The binder covered a largely helical surface of an HTH merR-type domain-containing protein from Vibrionales, where a hydrophobic patch was bordered by charged side chains.

Target sequence: MDKYKISDLAKEFDITTRSIRFYEDVGLIEPERKGNIRVYQRRDKIRLKLILRGKRLGFSLAEIRELFELYDTKQSDGQLLKMLTIIDEKQAHLQQQLDDISVVMNELETAKERCKQALSNNKTNSQ

Starting design, a 63-residue minibinder: SPGPLTPEEQAAADAESRALFALFVEDVYEMFEHDPAPPETQRRILRLVERMLAAAMERARNQ

This is the structural model for those sequences.
């Protein structure tokens, strides 16, 4: 997993550390804090690339923020977990119904074979 | 500023713009790879990027 200091990113992209702090201050980049040290991850580097290239394409910082906000507002984990719980409950219920049907089908097949055997025995068994 | 671009200069400028946009889109896909999102979110992001490009091109034409 890639980890970067602010100076690493500033040097790589030929920008000032003040610029990177500005992007953090306005919420476009959210580095991890370990004590008083900012640690930038691969995702932060990708977002910085998007900011810089987006500006060259004529995108405003507001437009780039909307992009990041859309990404960050992906369906919340809570909503997804709630949906998964509901789906799991319905699947479990349906699976129980399938298991019950399977048991009955096997019982019917067994009863059918017993009937066939009794018919055969009646034909051959006069005593 | 200088007069209008020659056809060759216009073609080079257009190619540079397309290359820059392609790099931006590649970065969006890199974002999807390293911090995955549901497919519907990915589609919404790509539609937003398309709208952002259209808006930027419209601003450039109106200057």
């Amino acid at each position: 997993m890639d980890k970067y200091k602010i100076s690493d990113l500033a040097k790589e992209f030929d920008i000032t550390t003040r610029s990177i702090r500005f992007y953090e201050d306005v919420g476009l980049i959210e580095p991890e804090r370990k004590g008083n040290i900012r640690v930038y991850q691969r995702r932060d580097k990708i977002r910085l690339k998007l900011i810089l290239r987006g500006k060259r394409l004529g995108f405003s910082l507001a437009e780039i923020r909307e992009l990041f906000e859309l990404y960050d507002t992906k369906q919340s984990d809570g909503q997804l977990l709630k949906m998964l719980t509901i789906i799991d409950e319905k699947q479990a219920h349906l699976q129980q119904q399938l298991d019950d049907i399977s048991v009955v089908m096997n019982e019917l097949e067994t009863a059918k074979e017993r009937c066939k055997q009794a018919l055969s025995n009646n034909k051959t068994n006069s005593q | 500023s200088p007069g209008p671009l020659t056809p060759e200069e216009q073609a080079a400028a257009d190619a540079e713009s397309r290359a820059l946009f392609a790099l931006f889109v590649e970065d969006v896909y890199e974002m999807f790879e390293h911090d995955p999102a549901p497919p519907e979110t990915q589609r919404r992001i790509l539609r937003l990027v398309e709208r952002m490009l259209a808006a930027a091109m419209e601003r450039a034409r109106n200057q």

On the target, Leu50, Leu57, Phe59, Leu67, Leu70 and Tyr71 formed the patch, with Arg42, Arg43, Lys49 and Arg53 along one edge and Glu63 and Glu66 along another. The binder laid two helices and their connecting loop across it. Each variant carried two substitutions in the binder and was compared with the baseline, the best design up to that point. All structures and effects on binding were computed estimates, presumably reasonable ones, and none was measured.

## Positions 35 and 48

The prediction for aspartate 35 to glutamate with leucine 48 to phenylalanine was a large loss of binding, and no reliable pose emerged. The binder's Asp35 had formed a salt bridge with the target's Arg43 and a backbone hydrogen bond to its Tyr71, while Leu48 had rested against the target's Glu66, Leu67 and Leu70. Glutamate preserved the charge, so crowding by the new ring was perhaps the likelier cause.

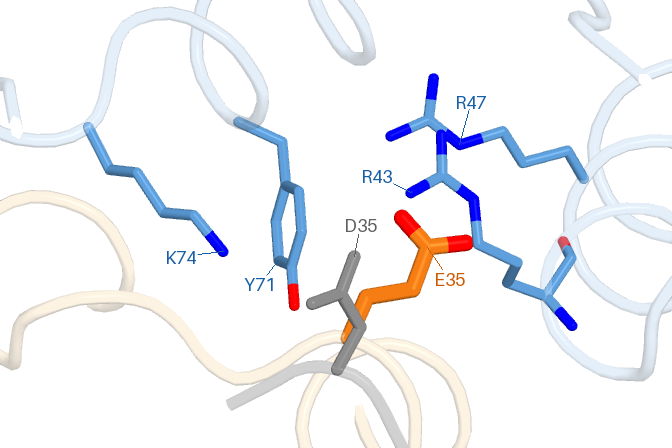
Aspartate 35 to glutamate, overlaid on the earlier pose near target Arg43 and Tyr71, with the old side chain gray, the new one orange and target residues blue. Throughout, dashed lines are the polar contacts of just the one model drawn; the text follows the consensus of the predictions, so the two can differ.

## Positions 23 and 32

With leucine 23 to glutamine and phenylalanine 32 to tyrosine in place, the binder was predicted to fall far short of the baseline and could not be placed with confidence. Leu23 had lain against the target's Arg53, and Phe32 against its Tyr71. Both substitutions added polarity at packing contacts, a possible cost that could not be assigned to either alone.

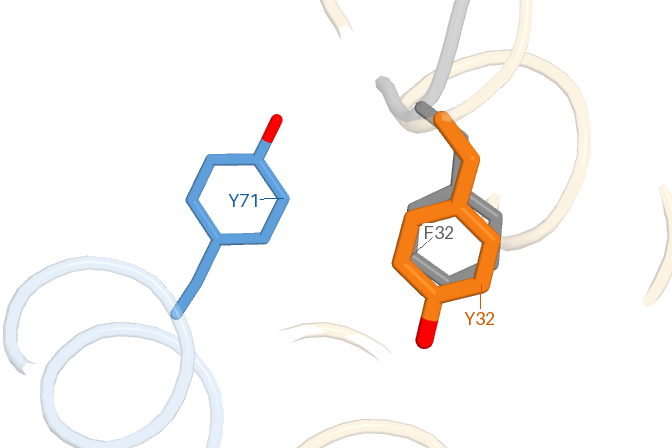
Phenylalanine 32 to tyrosine, overlaid on the earlier pose beside target Tyr71.

## Positions 17 and 23

Modeling suggested that, upon changing serine 17 to aspartate and leucine 23 to alanine, the binder lost affinity. Ser17 had grazed the target's Leu57, whereas Asp17 made no consistent contact. Ala23 still met the target's Arg53, but a methyl group presumably covered less of the arginine's aliphatic stem than leucine had.

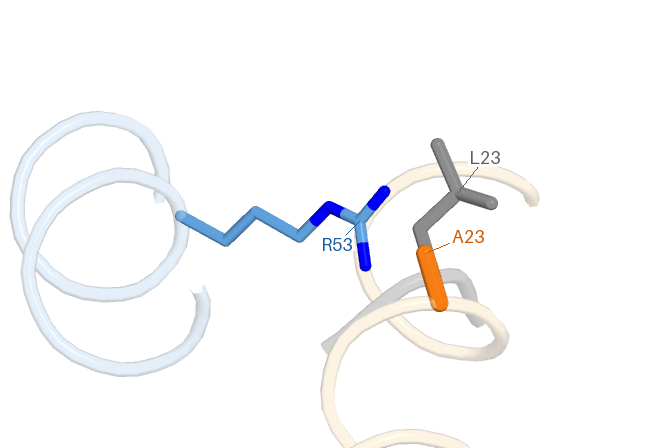
Leucine 23 to alanine, beside target Arg53.

## Positions 45 and 48

For isoleucine 45 to lysine with leucine 48 to phenylalanine, the computed result was a large loss relative to the baseline, without a dependable pose. Ile45 had nestled among the target's Leu67, Leu70 and Tyr71, where burying a charge would probably be costly. The ring at binder position 48 may have added strain against the same target helix.

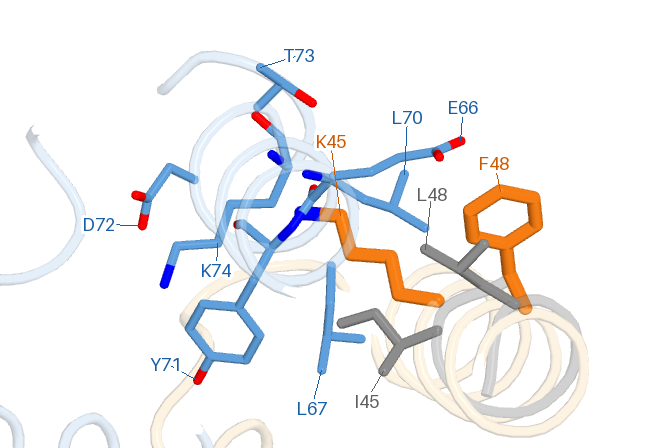
Isoleucine 45 to lysine and leucine 48 to phenylalanine, overlaid on the earlier pose near target Glu66, Leu67, Leu70 and Tyr71.

## Positions 32 and 48

The binding prediction for phenylalanine 32 to glutamine with leucine 48 to phenylalanine was a steep loss, and the pose was uncertain. Glutamine removed the aromatic partner of the target's Tyr71. Phe48 had now appeared in three severely weakened models, suggesting that a rigid ring fitted poorly against the target's Glu66 and Leu67, although it was never tested alone.

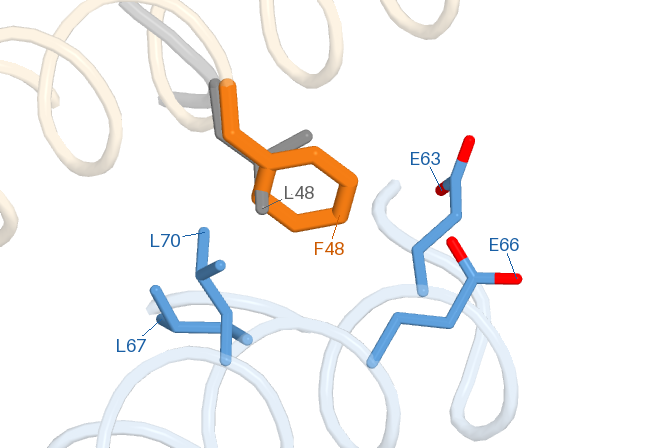
Leucine 48 to phenylalanine, near target Glu63, Glu66, Leu67 and Leu70.

## Positions 46 and 53

With leucine 46 to isoleucine and leucine 53 to phenylalanine in place, the binder was predicted to outperform the baseline. Position 46 made no consistent target contact before or after. Leu53 had only brushed the target's Phe59, but Phe53 packed against both Phe59 and Leu57. The larger side chain plausibly filled out the hydrophobic interface, even as the binder's Leu48 lost contact with target Leu70. Both substitutions entered the baseline.

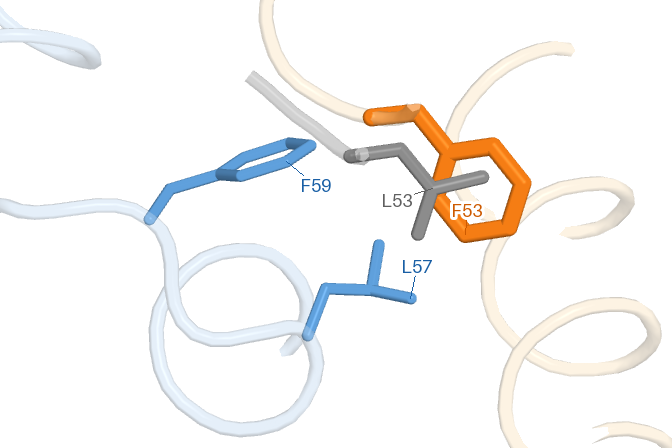
Leucine 53 to phenylalanine, beside target Leu57 and Phe59.

## Positions 35 and 41

Modeling suggested that, upon changing aspartate 35 to phenylalanine and threonine 41 to glutamine, the binder roughly retained its affinity. Phe35 kept the backbone hydrogen bond to the target's Tyr71 and extended its packing to Arg42, Arg43 and Ile46. Whereas Thr41 had scarcely reached the target, Gln41 hydrogen-bonded to Gln75 and the backbone of Leu70 and Tyr71. Why these additions brought no benefit was unclear, and neither substitution was kept.

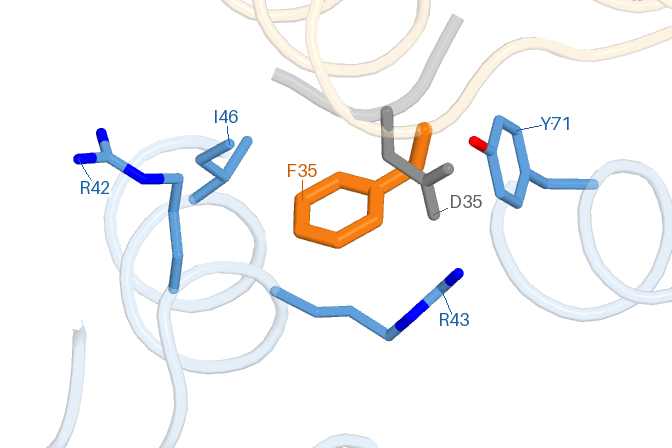
Aspartate 35 to phenylalanine, among target Arg42, Arg43, Ile46 and Tyr71.

## Positions 34 and 39

When histidine 34 to asparagine was combined with proline 39 to glutamate, the computed result was a gain in binding over the baseline. His34 had touched the target's Arg42, Arg43 and Ile46, and the smaller Asn34 gave up Arg43. The binder's Asp35 also stopped packing against target Tyr71, and position 39, early in the second helix, remained without steady contact. The contacts did not explain the gain, but both substitutions were carried forward.

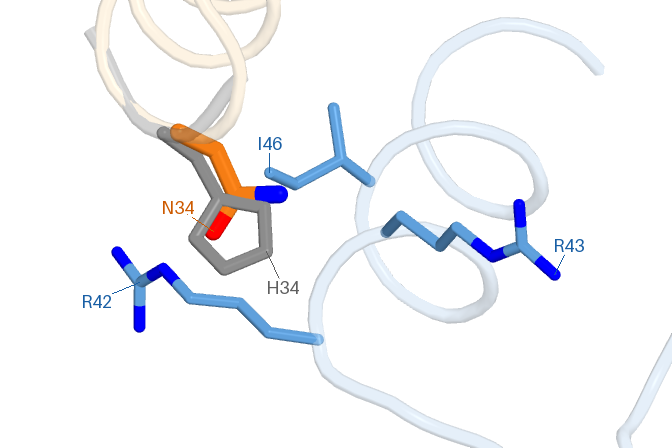
Histidine 34 to asparagine, near target Arg42, Arg43 and Ile46.

## Positions 49 and 52

The prediction for valine 49 to isoleucine with methionine 52 to isoleucine was essentially no change in binding. Ile49 took over the contact with the target's Leu67, and Ile52 those with its Phe59 and Glu63, as might be expected of similarly hydrophobic replacements. A salt bridge appeared between binder Arg51 and target Glu66 without evident advantage, and the baseline stood.

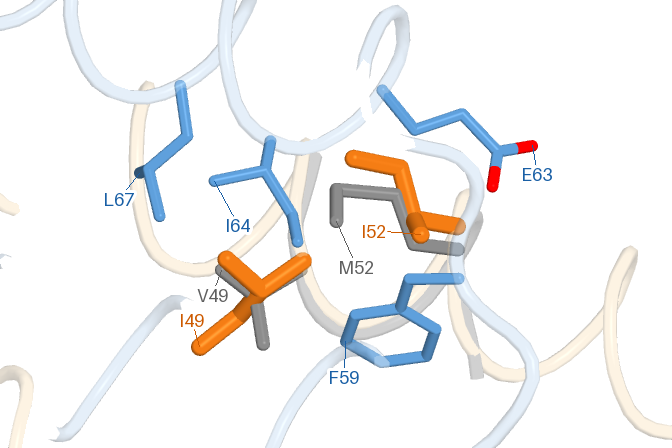
Valine 49 to isoleucine and methionine 52 to isoleucine, near target Phe59, Glu63, Ile64 and Leu67.

## Positions 38 and 59

With proline 38 to tryptophan and arginine 59 to tyrosine in place, the binder was predicted to underperform the baseline badly, and its placement was unreliable. The binder's Arg59 had hydrogen-bonded to the backbone of target Gly58 and formed a salt bridge with Glu63, which tyrosine could not reproduce. Pro38 had only skimmed the target's Lys74, but may have helped to shape the binder's loop.

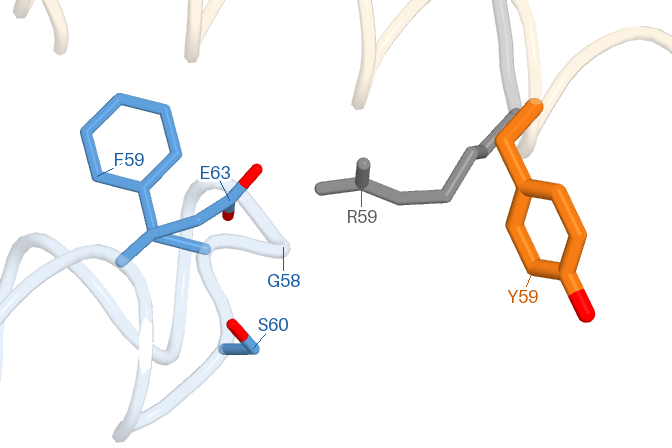
Arginine 59 to tyrosine, overlaid on the earlier pose near target Gly58, Phe59 and Glu63.

## Positions 38 and 49

Modeling suggested that, upon changing proline 38 to glutamine and valine 49 to leucine, the binder lost much of its affinity, along with any well-defined pose. Val49 had packed against the target's Leu67. Since isoleucine had been tolerated there, added size alone seemed an unlikely cause. Leucine's different branching, or a loop loosened by losing its proline, may have been responsible.

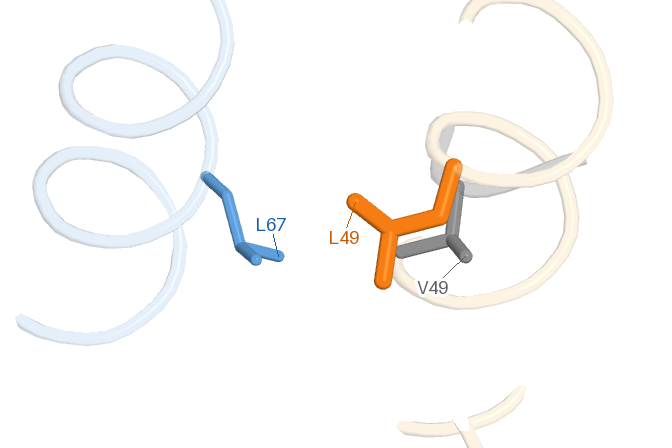
Valine 49 to leucine, overlaid on the earlier pose beside target Leu67.

## Positions 28 and 44

For valine 28 to glycine with arginine 44 to lysine, the computed binding fell far below the baseline, and no trustworthy pose was found. Val28 had made only marginal contact with the target's Leu50, but glycine could have destabilized the binder's first helix. Arg44 had leaned on the target's Leu70 close to the like-charged Lys74, a repulsion that lysine would not relieve.

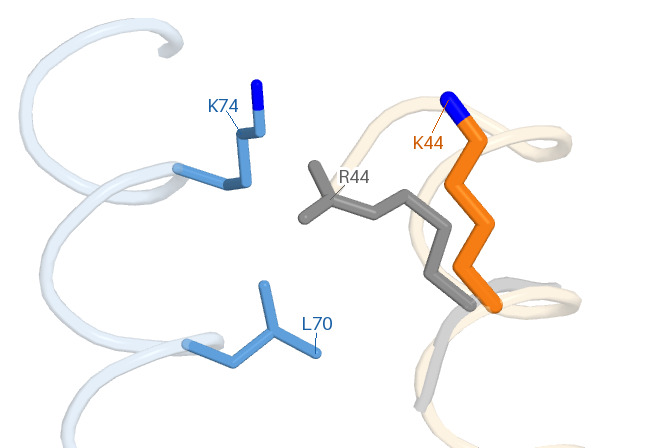
Arginine 44 to lysine, overlaid on the earlier pose near target Leu70 and Lys74.

## Positions 13 and 37

The binding prediction for alanine 13 to arginine with alanine 37 to proline was a gain. Position 13 had no steady target contact in either form. Pro37 packed against the target's Tyr71 as alanine had, and the binder's Met31 regained a contact with target Leu50. Proline may have stiffened the loop in a suitable shape, though its effect was not isolated. This variant became the baseline.

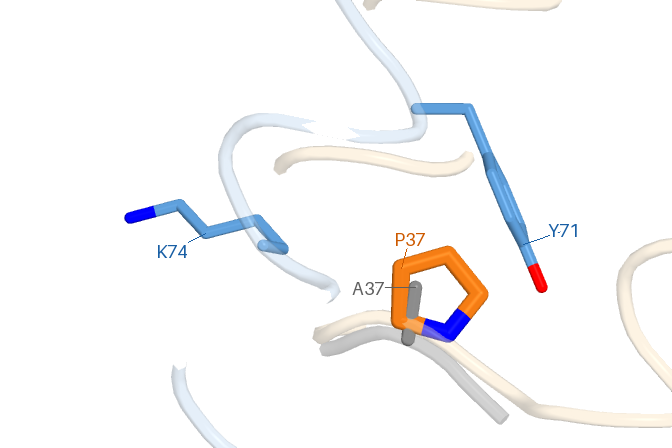
Alanine 37 to proline, near target Tyr71 and Lys74.

## Positions 20 and 35

With leucine 20 to isoleucine and aspartate 35 to glutamate in place, the binder was predicted to roughly match the baseline. Ile20 preserved the packing against the target's Arg56 and Leu57. Glu35 kept the backbone hydrogen bond to target Tyr71 and reached Arg43, for a salt bridge, and Gln75, while the binder's Phe32 lost touch with Tyr71. Neither substitution was kept, but the tolerance of Glu35 here cast further suspicion on Phe48 in the first variant.

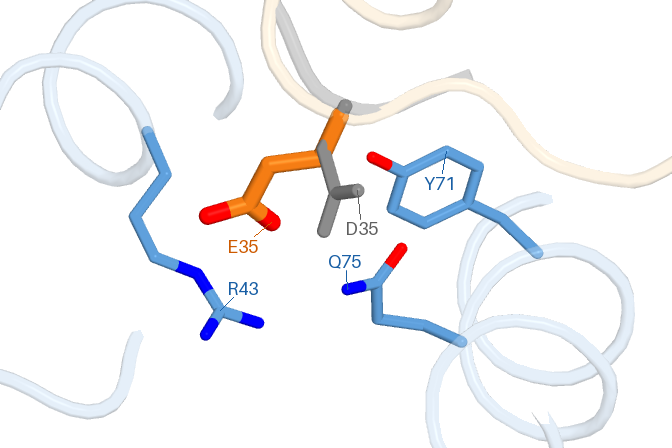
Aspartate 35 to glutamate, near target Arg43, Tyr71 and Gln75.

## Positions 28 and 38

Modeling suggested that, upon changing valine 28 to aspartate and proline 38 to leucine, the binder lost affinity sharply and had no convincing pose. Aspartate put a charge where valine had bordered the target's hydrophobic Leu50. Every replacement of Val28 or Pro38 had accompanied a large predicted loss despite their faint target contacts, hinting at roles in the binder's own structure.

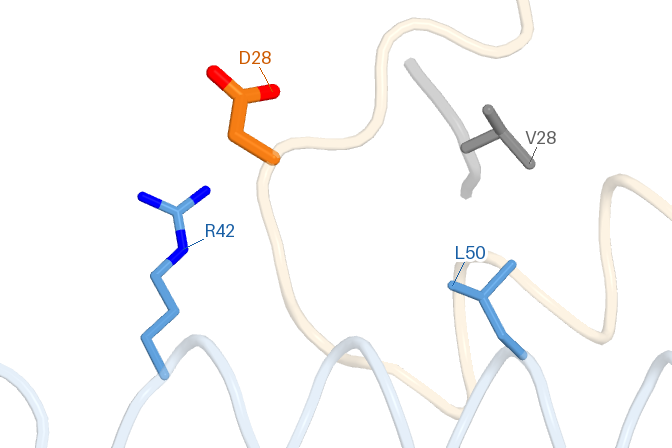
Valine 28 to aspartate, overlaid on the earlier pose near target Arg42 and Leu50.

## Positions 27 and 53

When aspartate 27 to glutamate was combined with phenylalanine 53 to serine, the computed result was a loss of binding relative to the baseline. Glu27 retained the salt bridges to the target's Lys49 and Arg53 and also touched Ile46. Ser53 still met target Phe59 but no longer Leu57, and the binder's Phe21 and Phe32 lost their contacts with target Leu57 and Tyr71, respectively. Thinner hydrophobic packing seemed the likelier explanation.

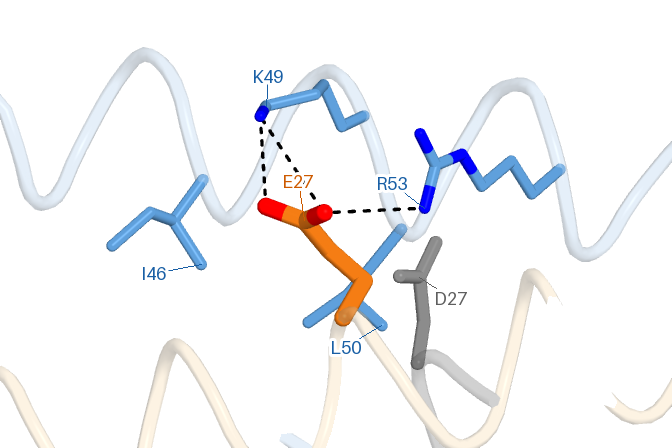
Aspartate 27 to glutamate, among target Ile46, Lys49, Leu50 and Arg53.

## Positions 27 and 35

The prediction for aspartate 27 to arginine with aspartate 35 to serine was a large loss of binding. Arg27 still packed against the target's Lys49, Leu50 and Arg53, but the salt bridges gave way to a close approach of like charges. Ser35 kept the backbone hydrogen bond to target Tyr71, so the charge reversal at position 27 was probably the main cause.

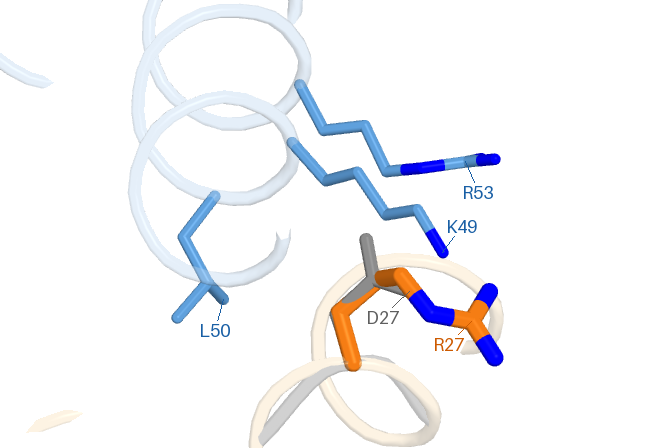
Aspartate 27 to arginine, near target Lys49, Leu50 and Arg53.

## The final design and the target's preferences

The best design combined alanine 13 to arginine, histidine 34 to asparagine, alanine 37 to proline, proline 39 to glutamate, leucine 46 to isoleucine and leucine 53 to phenylalanine. It was predicted to bind far better than the starting design, with a confidently modeled interface.

Final sequence: SPGPLTPEEQAARDAESRALFALFVEDVYEMFENDPPPEETQRRIIRLVERMFAAAMERARNQ

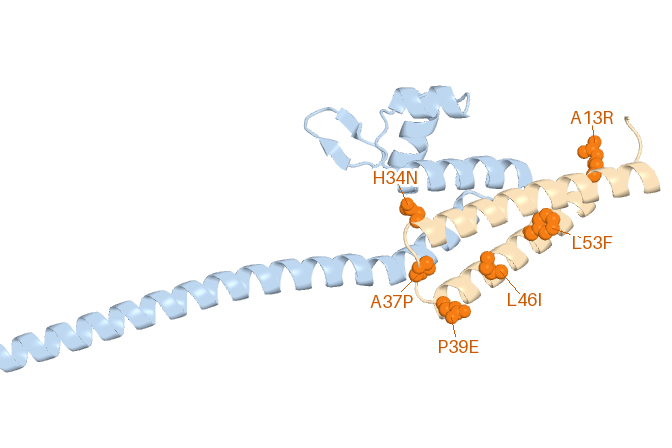
The final complex, with the target pale blue, the binder pale orange and the side chains that differ from the start as orange spheres.

The predictions favored a continuous hydrophobic face on the binder. Phe24, which was never varied, lay at its center among the target's Leu50, Leu57, Phe59 and Leu67. Binder Leu20, Phe21, Met52 and Phe53 covered the region around target Leu57 and Phe59, with a large aromatic apparently suiting position 53. Aliphatic side chains at binder positions 45, 48 and 49 met target Leu67, while Met31, Phe32 and Pro37 surrounded target Tyr71.

At the edges, the predictions favored complementary charge: an acid at binder position 27 facing target Lys49 and Arg53, supported by the unvaried Glu30, and the binder's Arg59 facing target Glu63. Binder position 35 appeared permissive, probably because its hydrogen bond to target Tyr71 involved the backbone. Although substitutions were only tested in pairs, the models argued against a positive charge at binder positions 27 or 45, a ring at 48, small or polar residues at 23 and 53, polar residues at 32, and replacement of Val28 or Pro38.